# Minibinder variants against a Frateuria DUF3887 protein

The target was the DUF3887 domain-containing protein from Frateuria.

Target sequence: MRTSTLLALSLACIASGPGHASALGDQCLALAPKFTEAFVSGDYAGAHRELDGFARAMASPESLKSDWADMNREFGAYVSHGKPVVFQDDGRDAFIRTPMTFARRTVTVQVVCSRDTHGRIGSLAFL

Starting binder: DVEDILDRMEELVKELEKENFSPDIKRYLRFLLVHVKQLKKRPNPKTVKFFVKEFYALLEFIKKEKQ

Modelled complex:
């Protein structure tokens, strides 16, 4: 049985995917679904709590609600979202992407976590 | 045109990065620079408007902080 070779290859395959998981990336991967699930369910206060202090000052639960309404208007009604993936992680900033399916379009929701934001979400992008 | 908007916004972010802002503003500008570059790779007028909103929210924050 060649389990050690398969294990080494499995670790290398994980490490060579888009973006590279690190402690920061792993932490951000855990936060991304907490934000996304609150956001899509209308828990804008909960989504807002996942943001760092500066990002919370830049956004409000009301602005998140407005963004959600705008997305549903522009892309059609929300359908589902997929599994988050680490897109980019250089140890200082981690970018996590979640595909979000609307009736007319799939949009990528990206969250940024940073060592400088103590692992909390510091920014959002819709791609 | 969306590509011209994104080019102009990238230039503005880079110019703002040269200023002596707080660490929070500098970090947020770093994120915006990454986001604008990502949007330029696959321009979409519908999603670019959310970036424009975010950028102007930062400008309003900076304006209020200087008052």
């Amino acid at each position: 049985m060649r389990t050690s070779t398969l294990l080494a290859l499995s670790l290398a395959c994980i490490a060579s995917g888009p973006g590279h998981a690190s402690a920061l990336g792993d932490q951000c991967l855990a936060l991304a679904p907490k934000f996304t699930e609150a956001f899509v369910s209308g828990d804008y206060a909960g989504a807002h709590r996942e943001l760092d202090g500066f990002a919370r000052a830049m956004a409000s639960p009301e602005s998140l609600k407005s963004d959600w309404a705008d997305m549903n208007r522009e892309f059609g009604a929300y359908v589902s979202h997929g599994k988050p993936v680490v897109f980019q992680d250089d140890g200082r900033d981690a970018f996590i992407r979640t595909p979000m399916t609307f009736a007319r379009r799939t949009v990528t929701v990206q969250v940024v976590c940073s060592r400088d934001t103590h692992g909390r979400i510091g920014s959002l992008a819709f791609l | 045109d969306v590509e011209d908007i994104l080019d102009r916004m990238e230039e503005l972010v880079k110019e703002l990065e040269k200023e002596n802002f707080s660490p929070d503003i500098k970090r947020y500008l770093r994120f915006l620079l990454v986001h604008v570059k990502q949007l330029k790779k696959r321009p979409n007028p519908k999603t670019v408007k959310f970036f424009v909103k975010e950028f102007y929210a930062l400008l309003e924050f900076i304006k209020k902080e200087k008052q």

All structures and binding outcomes described here were computed, not measured.

## Q38K and K49E

Introducing Q38K and K49E into the starting binder greatly reduced predicted binding. In the binder's second helix, Q38 had hydrogen-bonded to target Q110 and touched L127; in its third, K49 had formed a salt bridge with target E74. The variant could not be placed reliably, so any repulsion between the new glutamate and E74 remained conjecture. The starting design stayed the incumbent.

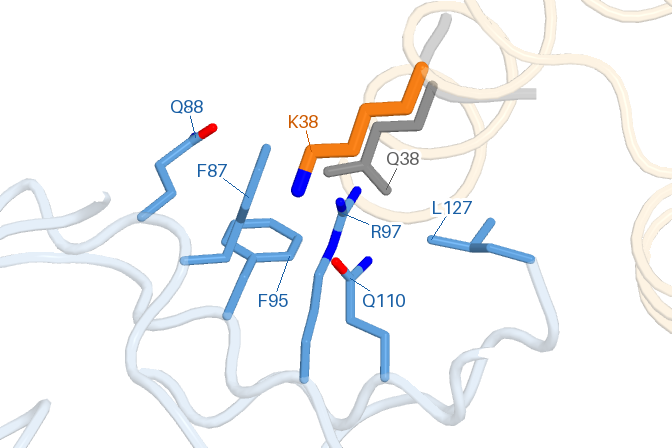
Q38K laid onto the earlier design's pose near target R97, Q110 and L127, with the old side chain gray, the new one orange and target residues blue. Dashes in these pictures mark polar contacts in a single prediction; only those that persist from model to model count as bonds in the text.

## F31I and E54Q

With F31I and E54Q, predicted binding improved. Binder F31, in helix 2, had rested against target V112, S114, G122 and S123. Isoleucine kept V112 and S123 and reached D93 and F95. In helix 3, binder residue 54 traded a hydrogen bond to target S123 for one to the L124 backbone, which a neutral amide may suit better than a carboxylate. Binder R27 also gained a salt bridge to target D116. Both changes were carried forward as the new incumbent.

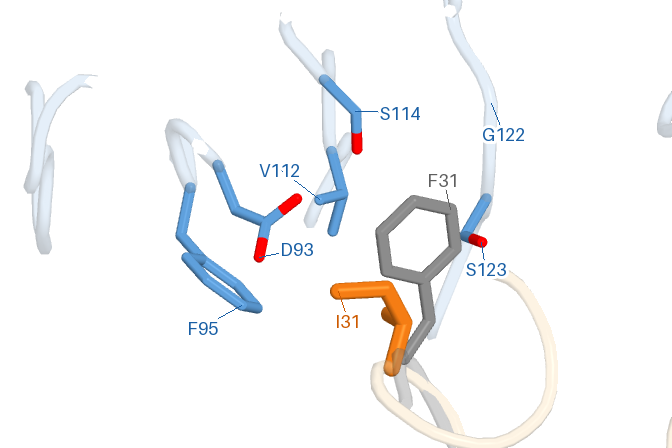
F31I among target D93, F95, V112 and S123.

## I31V and Q54L

I31V with Q54L reduced predicted binding. The shorter valine still met target F95, V112 and S123 but lost D93. Leucine touched target M58 but, lacking a polar side chain, gave up the hydrogen bond to L124. Either loss could have mattered.

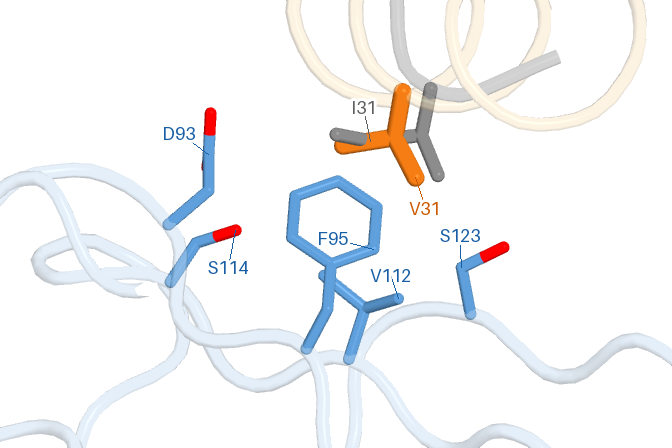
I31V beside target D93, F95, V112 and S123.

## I25V and R27M

Predicted binding fell with I25V and R27M, both in helix 2. Valine preserved the contact with target F54. Methionine stayed against target D116 and T117 but could not reproduce arginine's salt bridges to D52 and D116, the likelier cost.

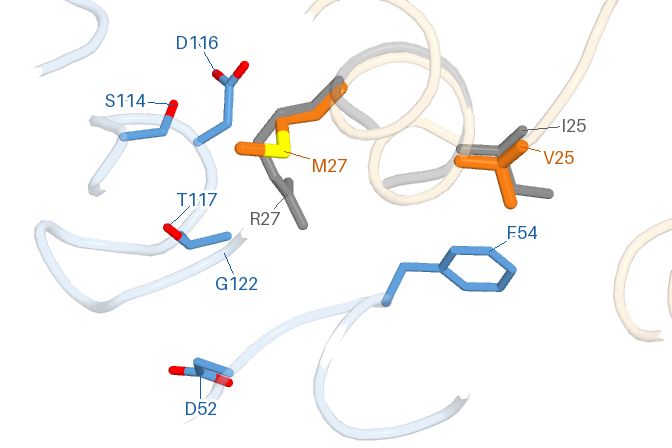
R27M and I25V with target D52, F54, D116 and T117.

## R30E and H35M

Combining R30E and H35M reduced predicted binding sharply. Binder R30, in helix 2, had paired with target D93 while lying close to the similarly charged R92; glutamate found no lasting partner. Further along the helix, H35 had hydrogen-bonded to target Q110 and touched A125, whereas methionine only grazed that area. Binder R27 shifted from target D52 toward D93.

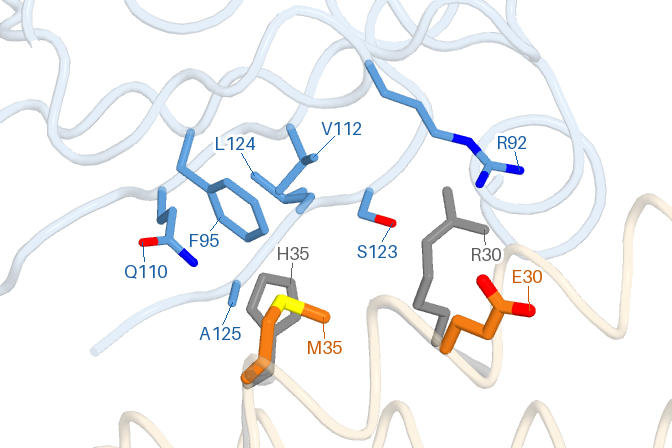
H35M and R30E near target R92, Q110, S123 and A125.

## R30A and H35E

The variant carrying R30A and H35E had reduced predicted binding. Alanine was too short to hold any target contact, and the salt bridge from position 30 to D93 disappeared. Glutamate hydrogen-bonded to target S123 instead of Q110 and lay against A125 and L127, apparently without making up the loss.

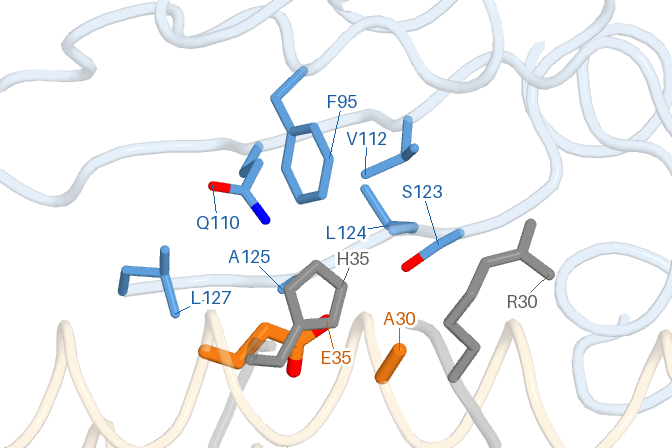
H35E and R30A, shown with target Q110, S123, A125 and L127.

## L39K and F50L

L39K and F50L together lowered predicted binding. Lysine, in helix 2, still touched target L127. In helix 3, the F50 ring had spanned target D67, D70, M71, F75 and F126, but leucine reached only M71 and F126, suggesting that it underfilled the site.

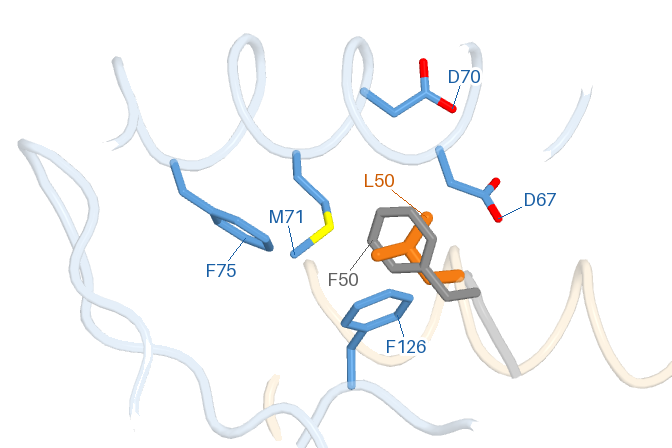
F50L facing target D67, D70, M71, F75 and F126.

## V34L and F50V

Pairing V34L with F50V also reduced predicted binding. Leucine, in helix 2, met target F95 just as valine had. Valine at binder position 50 retained only target D67 and F126, losing the hydrophobic M71 and F75 as well as D70. This again suggested a need for bulk there, though neither replacement of F50 had been tested alone.

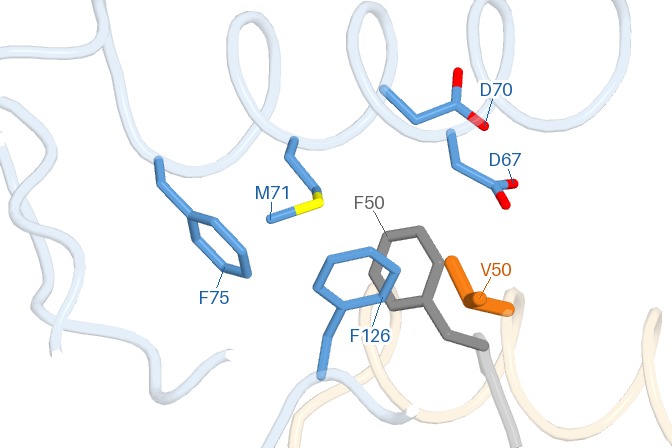
F50V with target D67, D70, M71, F75 and F126.

## R30W and I31G

After R30W and I31G, predicted binding was reduced. Glycine, with no side chain, scarcely met target S123, while tryptophan took over the contacts that I31 had made with D93, F95 and V112. The patch stayed covered, but position 30 lost its salt bridge, and glycine may have destabilized the helix.

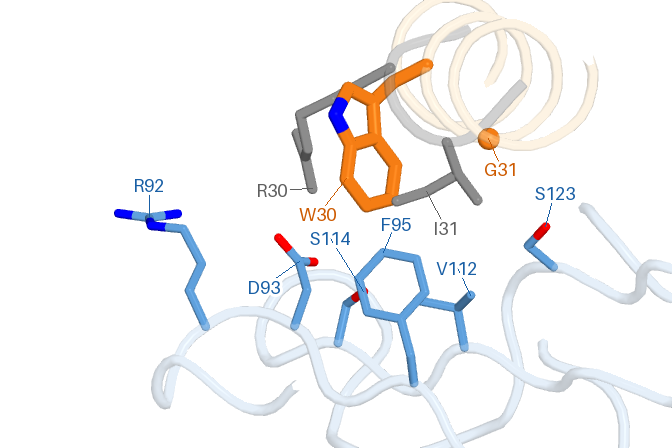
R30W and I31G by target D93, F95, V112 and S123.

## I25M and I31R

A large reduction in predicted binding followed I25M and I31R. Methionine maintained the contact with target F54. Arginine formed salt bridges to target D93 and D116 and a hydrogen bond to S114, but left F95, and binder R27 lost its pairing with target D52. Fitting a long, charged group into a partly hydrophobic site may have cost more than the new bonds returned.

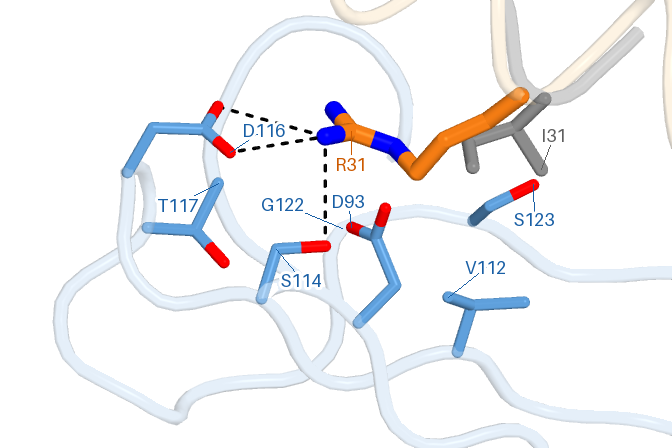
I31R among target D93, V112, S114, D116 and S123.

## I25M and R27I

I25M combined with R27I reduced predicted binding. Methionine again touched target F54. Isoleucine remained beside target D116 and T117 without the salt bridges to D52 and D116. As with R27M, an uncharged side chain seemed a poor match for these acidic loops.

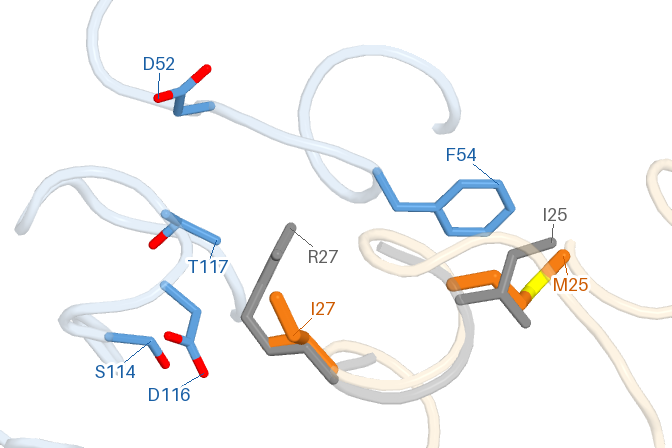
R27I and I25M near target D52, F54, D116 and T117.

## R30E and H35N

For R30E with H35N, predicted binding was greatly reduced. This time glutamate formed a salt bridge with target R92, and asparagine preserved the hydrogen bond to Q110 while losing A125. These favorable-looking contacts did not explain so large a drop, although binder R27 again left target D52 for D93.

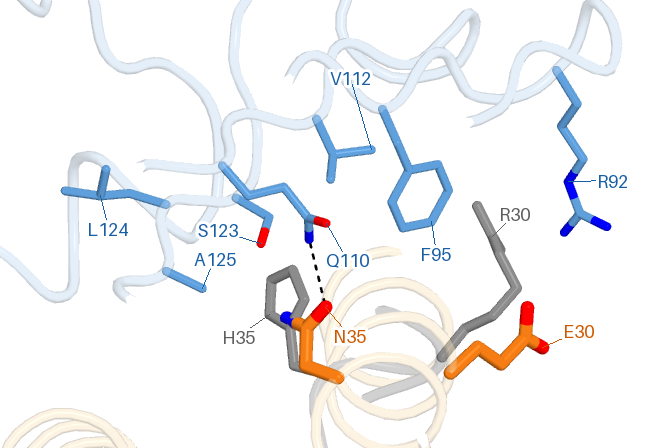
H35N and R30E beside target R92, Q110 and A125.

## Y28K and R30L

Y28K plus R30L cut predicted binding substantially. Binder Y28, in helix 2, had covered target F54 and M58. Lysine kept F54 and paired with D52 but lost M58, while leucine made no persistent contact. Binder R27 once more moved from target D52 to D93, so the variant had disturbed both hydrophobic packing and the arrangement of charges.

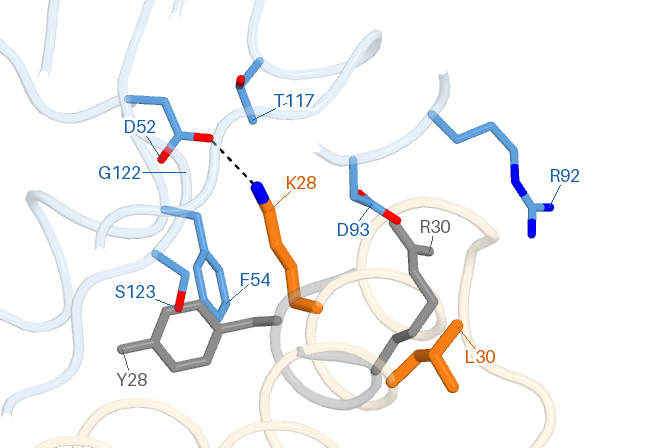
Y28K and R30L with target D52, F54, R92 and D93.

## R30M and Q54V

Predicted binding dropped steeply with R30M and Q54V. Methionine did not settle against the target, and valine merely brushed target M58. The salt bridge from position 30 to D93 and the hydrogen bond to the L124 backbone were thus lost together. Every replacement of R30 had fared poorly, suggesting that its pairing with D93 mattered, though each had come with a second change.

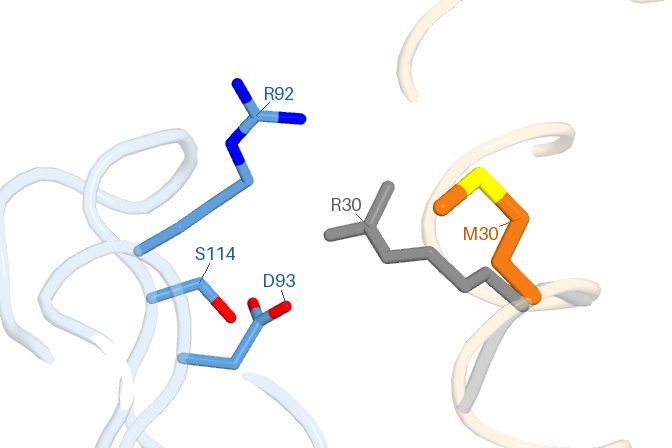
R30M near target R92, D93 and S114.

## H35F and F50Y

H35F and F50Y left predicted binding essentially unchanged. Phenylalanine exchanged the hydrogen bond to target Q110 for broad contact with F95, V112, S123, L124 and A125. Tyrosine kept the ring against target D67, M71, F75 and F126 and hydrogen-bonded to D70. Both rings seemed tolerated, although a gain at one could have masked a loss at the other. The incumbent was retained.

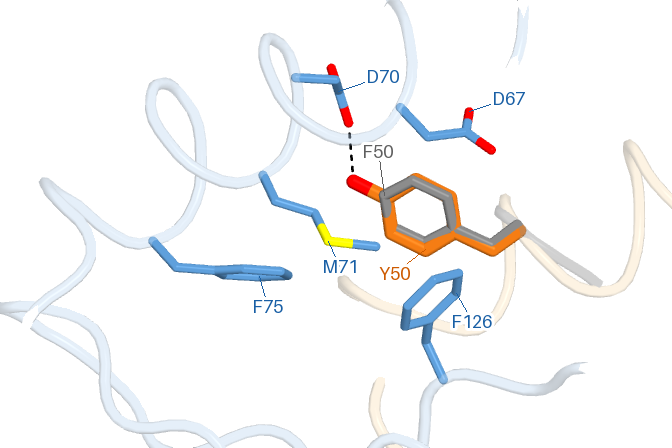
F50Y against target D67, D70, M71, F75 and F126.

## K46L and F61Q

With K46L and F61Q, both in helix 3, predicted binding improved. Lysine had touched target E74 and F75 without a salt bridge; leucine kept both and added D70 and M71, plausibly a better fit to that partly hydrophobic surface. Glutamine preserved the ring's contacts with target F54 and M58. Binder R42 also gained a hydrogen bond to the target's T106 backbone. Neither change could be credited alone, and both were kept.

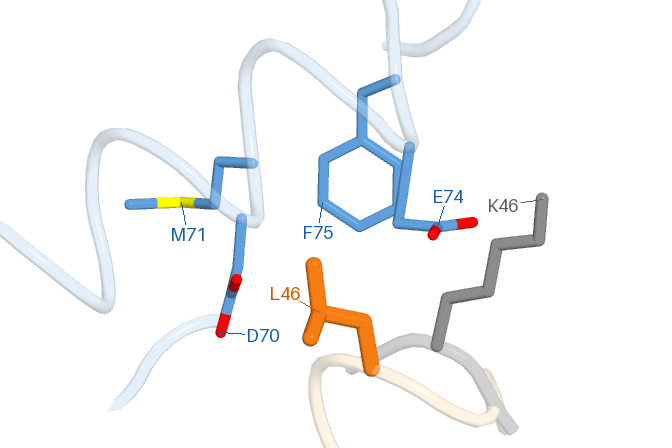
K46L alongside target D70, M71, E74 and F75.

## The resulting design

The best design overall carried F31I, K46L, E54Q and F61Q. Its predicted binding was improved over the start, and its interface was modelled with confidence.

Final binder: DVEDILDRMEELVKELEKENFSPDIKRYLRILLVHVKQLKKRPNPLTVKFFVKQFYALLEQIKKEKQ

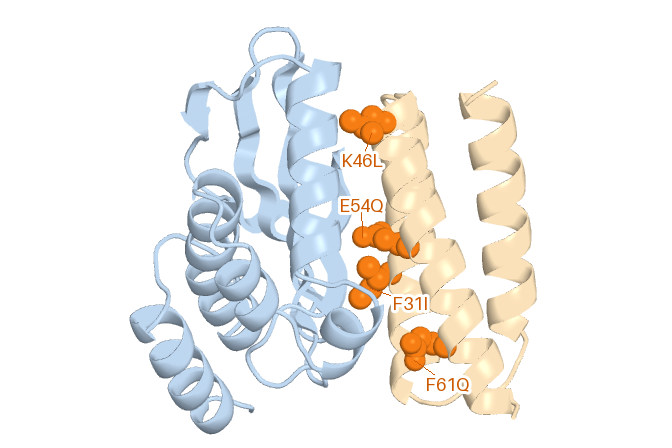
The final complex, with the target pale blue, the binder pale orange and side chains that differ from the start as orange spheres.

## What the target wants from a binder

Because changes came in pairs, preferences at single positions were inferences. On binder helix 2, the predictions favored arginines at 27 and 30, facing target D52, D116 and D93, and isoleucine at 31 against F95 and V112. Binder I25 and Y28, together with L58 on helix 3, covered the patch formed by target F54 and M58. Position 35 accepted histidine or, alongside F50Y, phenylalanine.

On helix 3, the predictions favored leucine at 46 and an aromatic ring at 50 over target M71 and F75, with glutamine at 54 bonding to the target's L124 backbone. Glutamine served in place of a ring at 61.

The predictions argued against removing either arginine, shrinking residue 31 or 50, putting arginine at 31 or lysine at 28, making 54 aliphatic, and combining Q38K with K49E. New salt bridges did not ensure better predicted binding when they displaced existing contacts.